# Fitting a minibinder to a DUF930 protein

How does a small helical protein cover a surface where oily patches, charged side chains and backbone groups lie side by side? Burying hydrocarbon is usually favorable, but a polar group that loses its water needs a new partner. That was the problem posed by our target, a DUF930 domain-containing protein from Stappiaceae.

The target sequence was: MSATGYYASDVLKDPRSSQARQALTQVTGDDRIEQLCALEAMEQVRHTLPDFRPTRLVPHALRNSFRKDNVVFAPAGALRSNRIWYEIAYKCQLDAGGSAITAFEYALGAPIVRAQWDELGLAPIH

The starting minibinder, 65 residues long, was: PLPEDLDEDSEDGRYYNLLLNIQYNMERYRRRREETGTSPFELGAEEGSEEDFDDRFERLERRYQ

A model of the two together, with the target as the first chain:
Amino acid sequence: MSATGYYASDVLKDPRSSQARQALTQVTGDDRIEQLCALEAMEQVRHTLPDFRPTRLVPHALRNSFRKDNVVFAPAGALRSNRIWYEIAYKCQLDAGGSAITAFEYALGAPIVRAQWDELGLAPIH
Amino acid sequence: PLPEDLDEDSEDGRYYNLLLNIQYNMERYRRRREETGTSPFELGAEEGSEEDFDDRFERLERRYQ
Repeated sequence: MSATGYYASDVLKDPRSSQARQALTQVTGDDRIEQLCALEAMEQVRHTLPDFRPTRLVPHALRNSFRKDNVVFAPAGALRSNRIWYEIAYKCQLDAGGSAITAFEYALGAPIVRAQWDELGLAPIH
Repeated sequence: PLPEDLDEDSEDGRYYNLLLNIQYNMERYRRRREETGTSPFELGAEEGSEEDFDDRFERLERRYQ
């Protein structure tokens, strides 16, 4: 799914996100960029798939994410919605400063087998 | 941690979950560095492959349709 809009900056500007913004400033380097892209992924899914209410996303759940130029690739992430973890892959293009997302595509996959959650460090958050 | 009476699916729960998600992944970054000395995220890495990404991306698209 290719994005028609980008949500992360608007969500982070919301007064209700003040603690999340502050926590994000404590994340350094490329970890912060990975978290910014994860936020966008959750919002893109929320806005395009009305049955989904994402609460967590681990970009590196099954494979490490990586960066090439200004594009972050998450080939094997896990997204939690409705108390189930799903496979997700996405790529997240950033501007030269690494502060704004300029392109985003994602593909949501099947539920991750419940037996695998502990091995992958995916909490069964109730 | 999410307050016990806050519904994670509500609007208020949604914004609180942004904080919890960052904290969740910060703990995962910390644990990985303690155990292996490396970050799960790779900078400009030749080790990451766009070809492998494209293959997995297409596989997920086919399965979810």

The binder's first helix lay against target helices and the strand around target L57. Its short second helix sat near target H60, and its third covered strands that included target F73, E87 and A107. I will label target residues as such, so that all others belong to the binder.

Each candidate was made from the working design, the best so far, and compared with it. All structures and outcomes were computed predictions about the interface, and none was measured.

## Y15->K + R63->N

The sequence containing Y15->K + R63->N was predicted to bind about as tightly as the start. In helix 1, K15 lost tyrosine's hydrogen bond to target D14 but still lay along that loop and reached target V11. In helix 3, N63 gave up a salt bridge to target E87. Neither polar link seemed essential, and the start remained the working design.

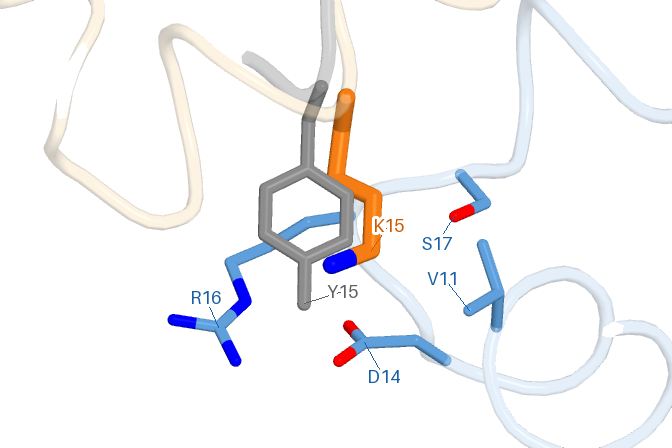
Y15->K near target V11, D14, R16 and S17, with the old side chain gray, the new one orange and target residues blue. The close-ups each come from a single predicted structure, whose polar contacts are dashed; a bond that most other predictions lack is treated as absent in the text.

## N21->Q + Y29->F

Next to the working design, the N21->Q + Y29->F variant was predicted to bind about equally well. The longer amide at 21 kept its hydrogen bond to the backbone of target L57. Further along helix 1, F29 lacked the hydroxyl that had bonded to target E34 and Q35, but its ring kept its neighbors and added target P59, which may have compensated.

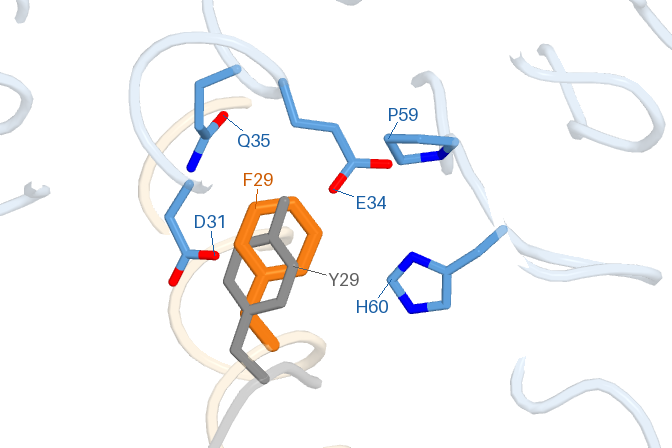
Y29->F among target D31, E34, Q35, P59 and H60.

## I22->L

In this model, I22->L appeared to leave binding essentially unchanged. Isoleucine had rested against target A20, A23 and L24, and leucine exchanged the first of these for target Q35. This nonpolar patch apparently accepted either branching pattern.

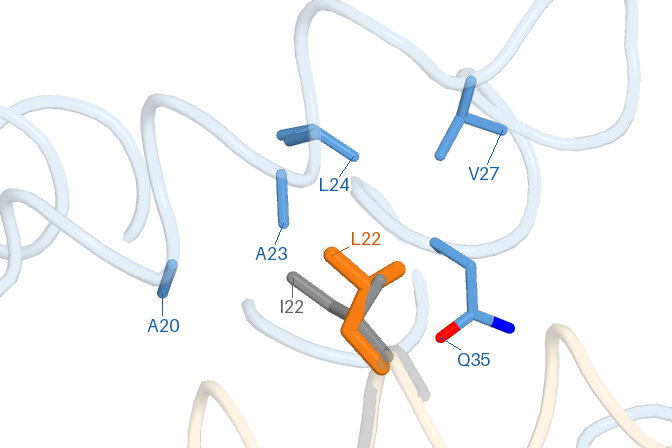
I22->L beside target A20, A23, L24 and Q35.

## R63->D

The sequence containing R63->D had about the same predicted affinity as the working design. Aspartate lost the salt bridge to target E87 and found no lasting partner. Since even a charge reversal made little difference, that bridge probably contributed little.

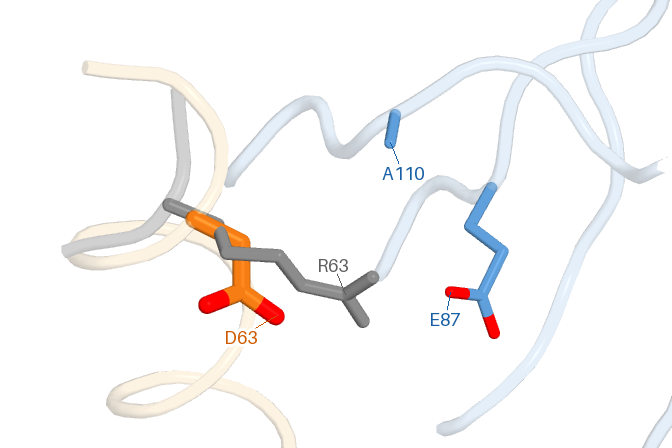
R63->D with target E87 and A110.

## Y15->F + L19->Y + P40->I + Y64->R

Next to the working design, Y15->F + L19->Y + P40->I + Y64->R was expected to bind about equally well. Y19 extended leucine's footprint to target A23, and I40 added target N64. Meanwhile, F15 lost the hydrogen bond to target D14, and R64 lost contact with target G109. Small gains and losses may have cancelled.

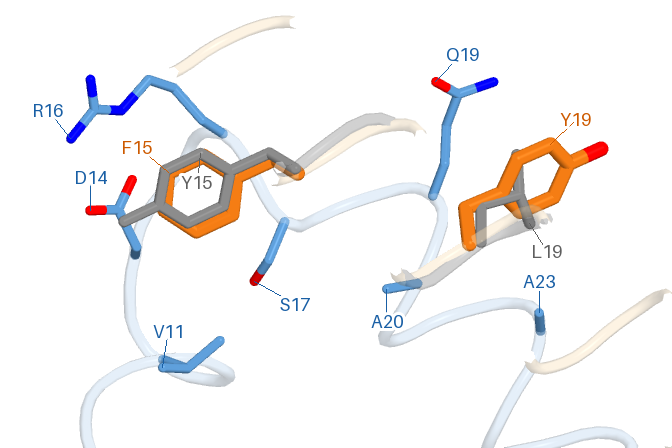
Y15->F + L19->Y near target D14, R16, Q19, A20 and A23.

## E8->Q

In this model, E8->Q left the binder no better or worse at binding. The loop glutamate had only grazed the target, whereas glutamine hydrogen-bonded to the backbone of target H126. A bond to the very end of the target chain may have been too exposed to count for much.

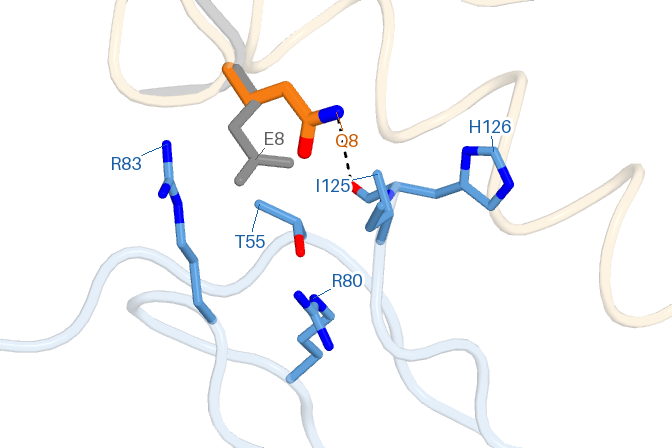
E8->Q near target T55, R80, R83 and H126.

## I22->K + R56->L

The sequence containing I22->K + R56->L was predicted to bind more loosely. K22 kept target A23 but lost target A20 and L24. In helix 3, L56 touched target R63 but gave up arginine's salt bridge to target E87 and hydrogen bond to the backbone of target P75. A charge on the nonpolar patch was a plausible cause, although the replacements were not tested separately.

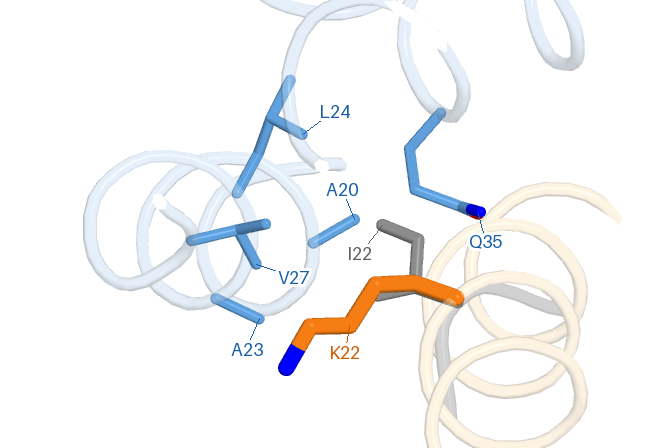
I22->K beside target A20, A23, L24 and V27.

## P40->I + F41->H + R56->A + Y64->R

Next to the working design, the P40->I + F41->H + R56->A + Y64->R variant was predicted to bind better, and all four replacements were carried forward. In helix 2, F41 had lain against a broad patch that included the acidic target D30 and E34. H41 covered less, but hydrogen-bonded to both the side chain and backbone of target D31, so a polar ring may have suited this corner.

A56 kept touching target P75 and, while losing arginine's polar links, removed a positive charge from beside target R63. I40 stayed on target H60, and R64 on target L108. Those last two had appeared in a neutral candidate, which pointed toward H41 or A56 without isolating either.

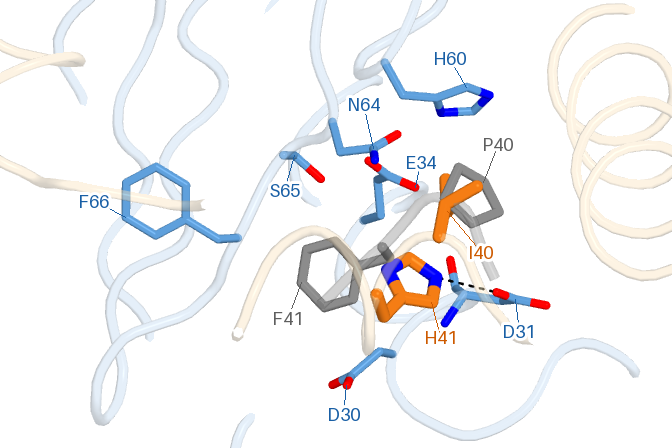
F41->H + P40->I near target D30, D31, E34 and H60.

## L19->Q + I22->V

In this model, L19->Q + I22->V appeared to weaken binding. Glutamine kept leucine's neighbors, target Q19 and A20, while valine stayed on target L24 and traded target A20 for target A23. The contacts changed little, but both replacements offered the target helix less hydrocarbon, which may have been the cost.

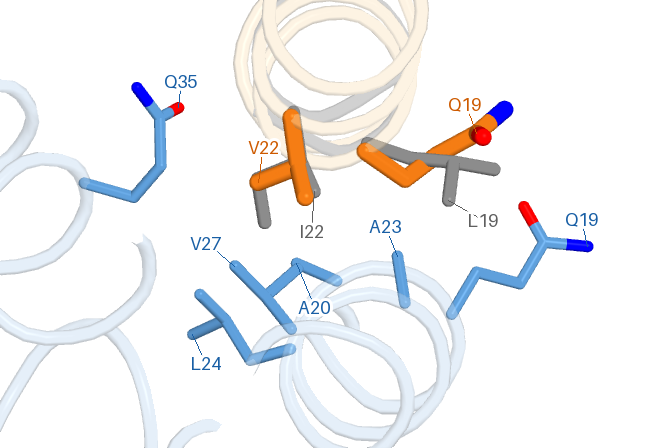
L19->Q + I22->V beside target Q19, A20, A23 and L24.

## S39->T

The sequence containing S39->T was computed to bind more loosely. Neither side chain at this loop position made a persistent contact with the target. Elsewhere, E50 left target K68 and F53 gained target A89, but these shifts did not clearly explain the result.

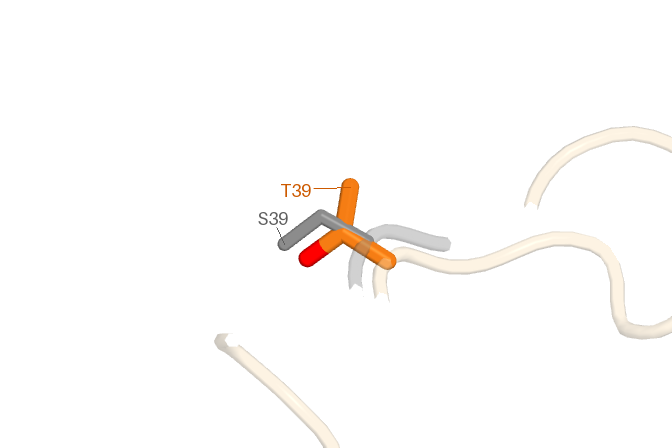
S39->T, with no target residue close enough to draw.

## L18->R + L19->Y

Next to the working design, the L18->R + L19->Y variant was predicted to bind better, and both replacements were kept. In helix 1, L18 had touched target L39. Arginine preserved that contact, reached target M42, formed a salt bridge with target E43 and hydrogen-bonded to the backbone of target P54. Its hydrocarbon stem and charged tip seemed well matched to an oily patch with a polar rim.

Y19 again reached target A23. It had appeared in a neutral candidate, so R18 was the likelier source of the gain, though it was never tested alone.

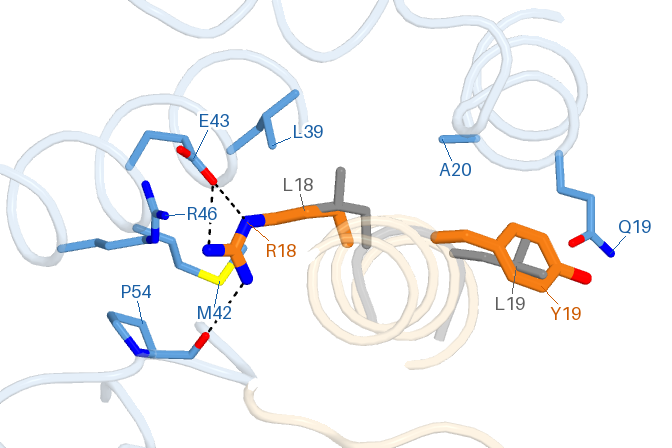
L18->R + L19->Y near target Q19, A20, L39, M42, E43 and P54.

## L2->M + E11->M + R28->E + Y29->F

In this model, L2->M + E11->M + R28->E + Y29->F left the binder far worse at binding. R28 had lain on target V58 and hydrogen-bonded to target H60 and the backbones of target L120 and G121. Glutamate, unable to donate such bonds, hardly reached the surface.

M11 also lost a salt bridge to target R46, and F29 lost the hydroxyl's bonds, while position 2 had little contact to lose. Because F29 had been tolerated earlier, I would suspect position 28 first, with position 11 possibly contributing.

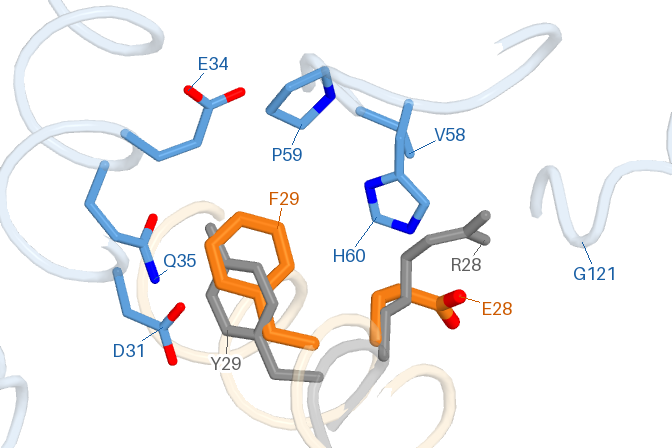
R28->E + Y29->F among target E34, Q35, V58, H60 and G121.

## N25->T + H41->K

The sequence containing N25->T + H41->K was predicted to bind far more loosely. N25 had linked target Q35 and the backbone of target L57, and the shorter threonine lost the backbone bond. K41 made no stable contact, abandoning histidine's bonds to target D31. Either loss could have mattered, and a positive charge alone did not secure a place beside the acidic patch.

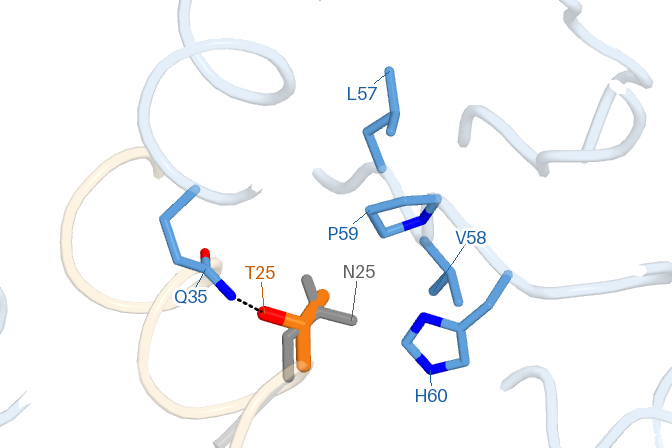
N25->T near target Q35, L57 and V58.

## R63->Y

Next to the working design, the R63->Y variant was predicted to bind better, and it became the new working design. Tyrosine exchanged the salt bridge to target E87 for packing against target G109 and A110. Next door, R64 gained hydrogen bonds to the backbones of target L108 and G109.

Recall that asparagine and aspartate had also broken this bridge, with no predicted benefit. The gain therefore probably came from what the ring added: a flat face against small residues, and perhaps a better position for its neighbor.

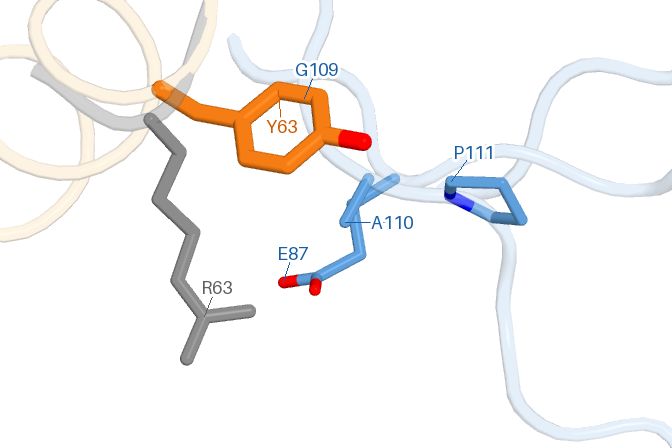
R63->Y with target E87, G109, A110 and P111.

## R28->L + R32->M + S49->T + R59->L

In this model, R28->L + R32->M + S49->T + R59->L appeared to weaken binding. L28 still touched target V58 and H60 but made none of arginine's hydrogen bonds, and L59 lost its salt bridge to target E87. Positions 32 and 49 had been marginal, so the lost polar links at 28 and 59 were the likelier explanation.

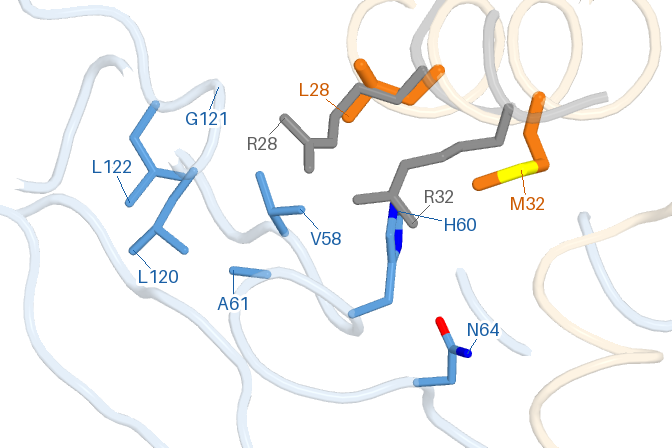
R28->L + R32->M near target V58, H60, L120 and G121.

## E11->K + R18->W + Y29->Q + I40->L

The sequence containing E11->K + R18->W + Y29->Q + I40->L was expected to bind far more loosely. K11 lost the bridge to target R46 and sat near the like charge of target R16. W18 found nonpolar partners, including target V11 and L12, but surrendered the links to target E43 and P54. Q29 retained only target H60, which L40 also continued to touch. The new hydrophobic packing apparently could not offset these combined losses.

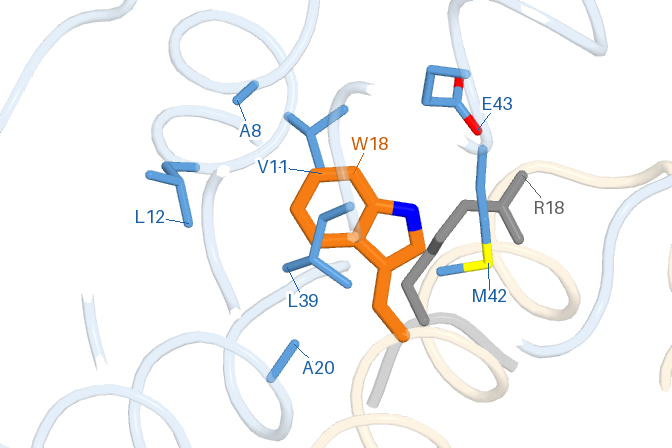
R18->W among target V11, L12, A20, L39 and E43.

## Y15->F + I40->L + E50->D + D52->Q

Next to the working design, Y15->F + I40->L + E50->D + D52->Q was predicted to bind far worse. F15 lost its bond to target D14, and the shorter D50 drew back from target F73. L40 stayed on target H60, and position 52 remained peripheral.

Those local changes hardly explained so large a drop. Indirect effects may have mattered, since the unchanged H41 lost its hydrogen bonds to target D31 and E11 lost its bridge to target R46.

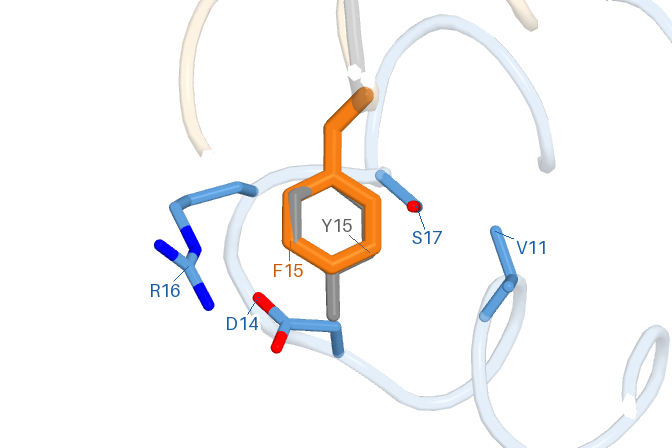
Y15->F beside target V11, D14, R16 and S17.

## N17->D + N21->D

In this model, N17->D + N21->D left the binder far worse at binding. Yet D17 turned a hydrogen bond with target R56 into a salt bridge, and D21 kept a bond to the backbone of target L57 while adding one to target Q35. One likely cost was stripping water from two carboxylates where neutral amides had sat. Further along the helix, R28 also lost its hydrogen bond to target H60, and Y29 its bond to target E34.

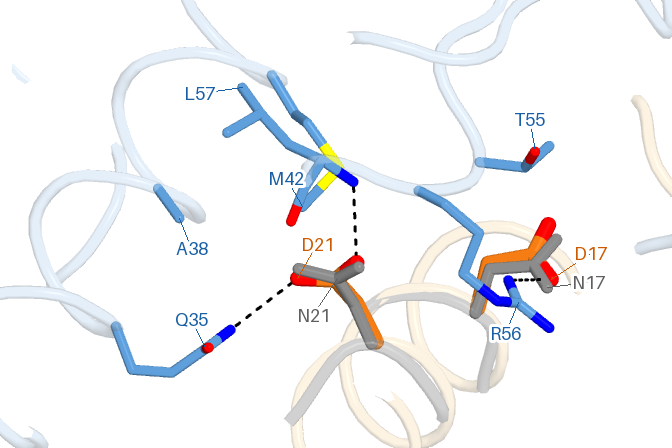
N17->D + N21->D near target Q35, M42, T55, R56 and L57.

## M26->R + D52->E

The sequence containing M26->R + D52->E was predicted to bind more loosely. R26 kept methionine's contact with target V27 and added a hydrogen bond to target Q26, while position 52 still only brushed target R63. The contacts gave no clear reason, though an uncharged side chain may have suited the valine better.

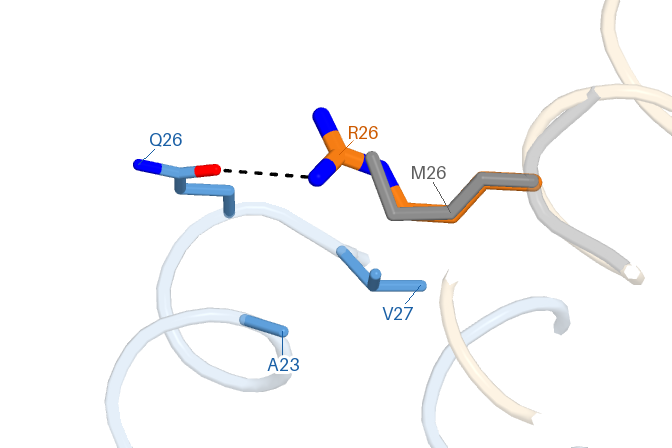
M26->R beside target A23, Q26 and V27.

## The resulting design and the target's preferences

The best design overall was the candidate that introduced R63->Y. Relative to the start it carried L18->R + L19->Y + P40->I + F41->H + R56->A + R63->Y + Y64->R. Its predicted binding was far better, and its interface was modelled with confidence.

Its sequence was: PLPEDLDEDSEDGRYYNRYLNIQYNMERYRRRREETGTSIHELGAEEGSEEDFDDAFERLERYRQ

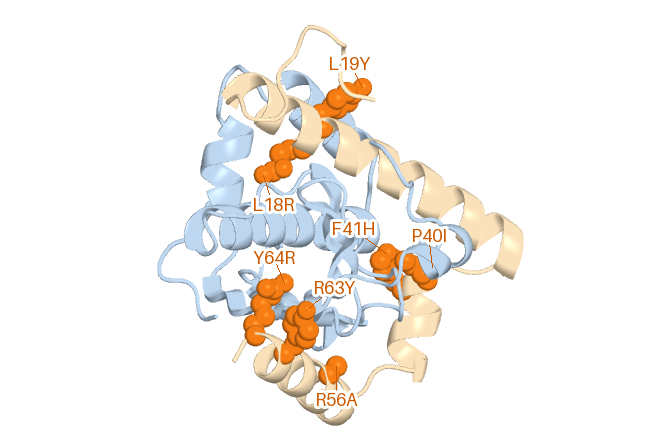
The final complex, with the target pale blue, the binder pale orange and side chains that differ from the start as orange spheres.

So what did this target want? Along helix 1, the predictions favored neutral amides at 17, 21 and 25, beside the strand around target L57. They favored arginines at 18 and 28, long enough to cross nonpolar side chains and donate hydrogen bonds to the backbone beyond. Positions 19, 22 and 26 suited substantial hydrophobic or aromatic groups, position 29 an aromatic ring, and position 11 an acid near the target's arginines.

In helix 2, the favored designs had histidine at 41, facing target D31. In helix 3, F53, F57 and L60 covered the target strands, although they were never varied. Around them the predictions favored a small residue at 56, arginine at 59 and tyrosine at 63, the only gain traced to a single replacement.

Most of the warnings came from grouped replacements and were correspondingly less certain. The predictions argued against acids at 17 and 21 together, positive charge at 22 or 26, threonine at 39, and losing the hydrogen bonds at 25, 28 or 41. An extra salt bridge or hydrogen bond did not by itself ensure better predicted binding, and the favored designs combined polar links with well-covered nonpolar patches.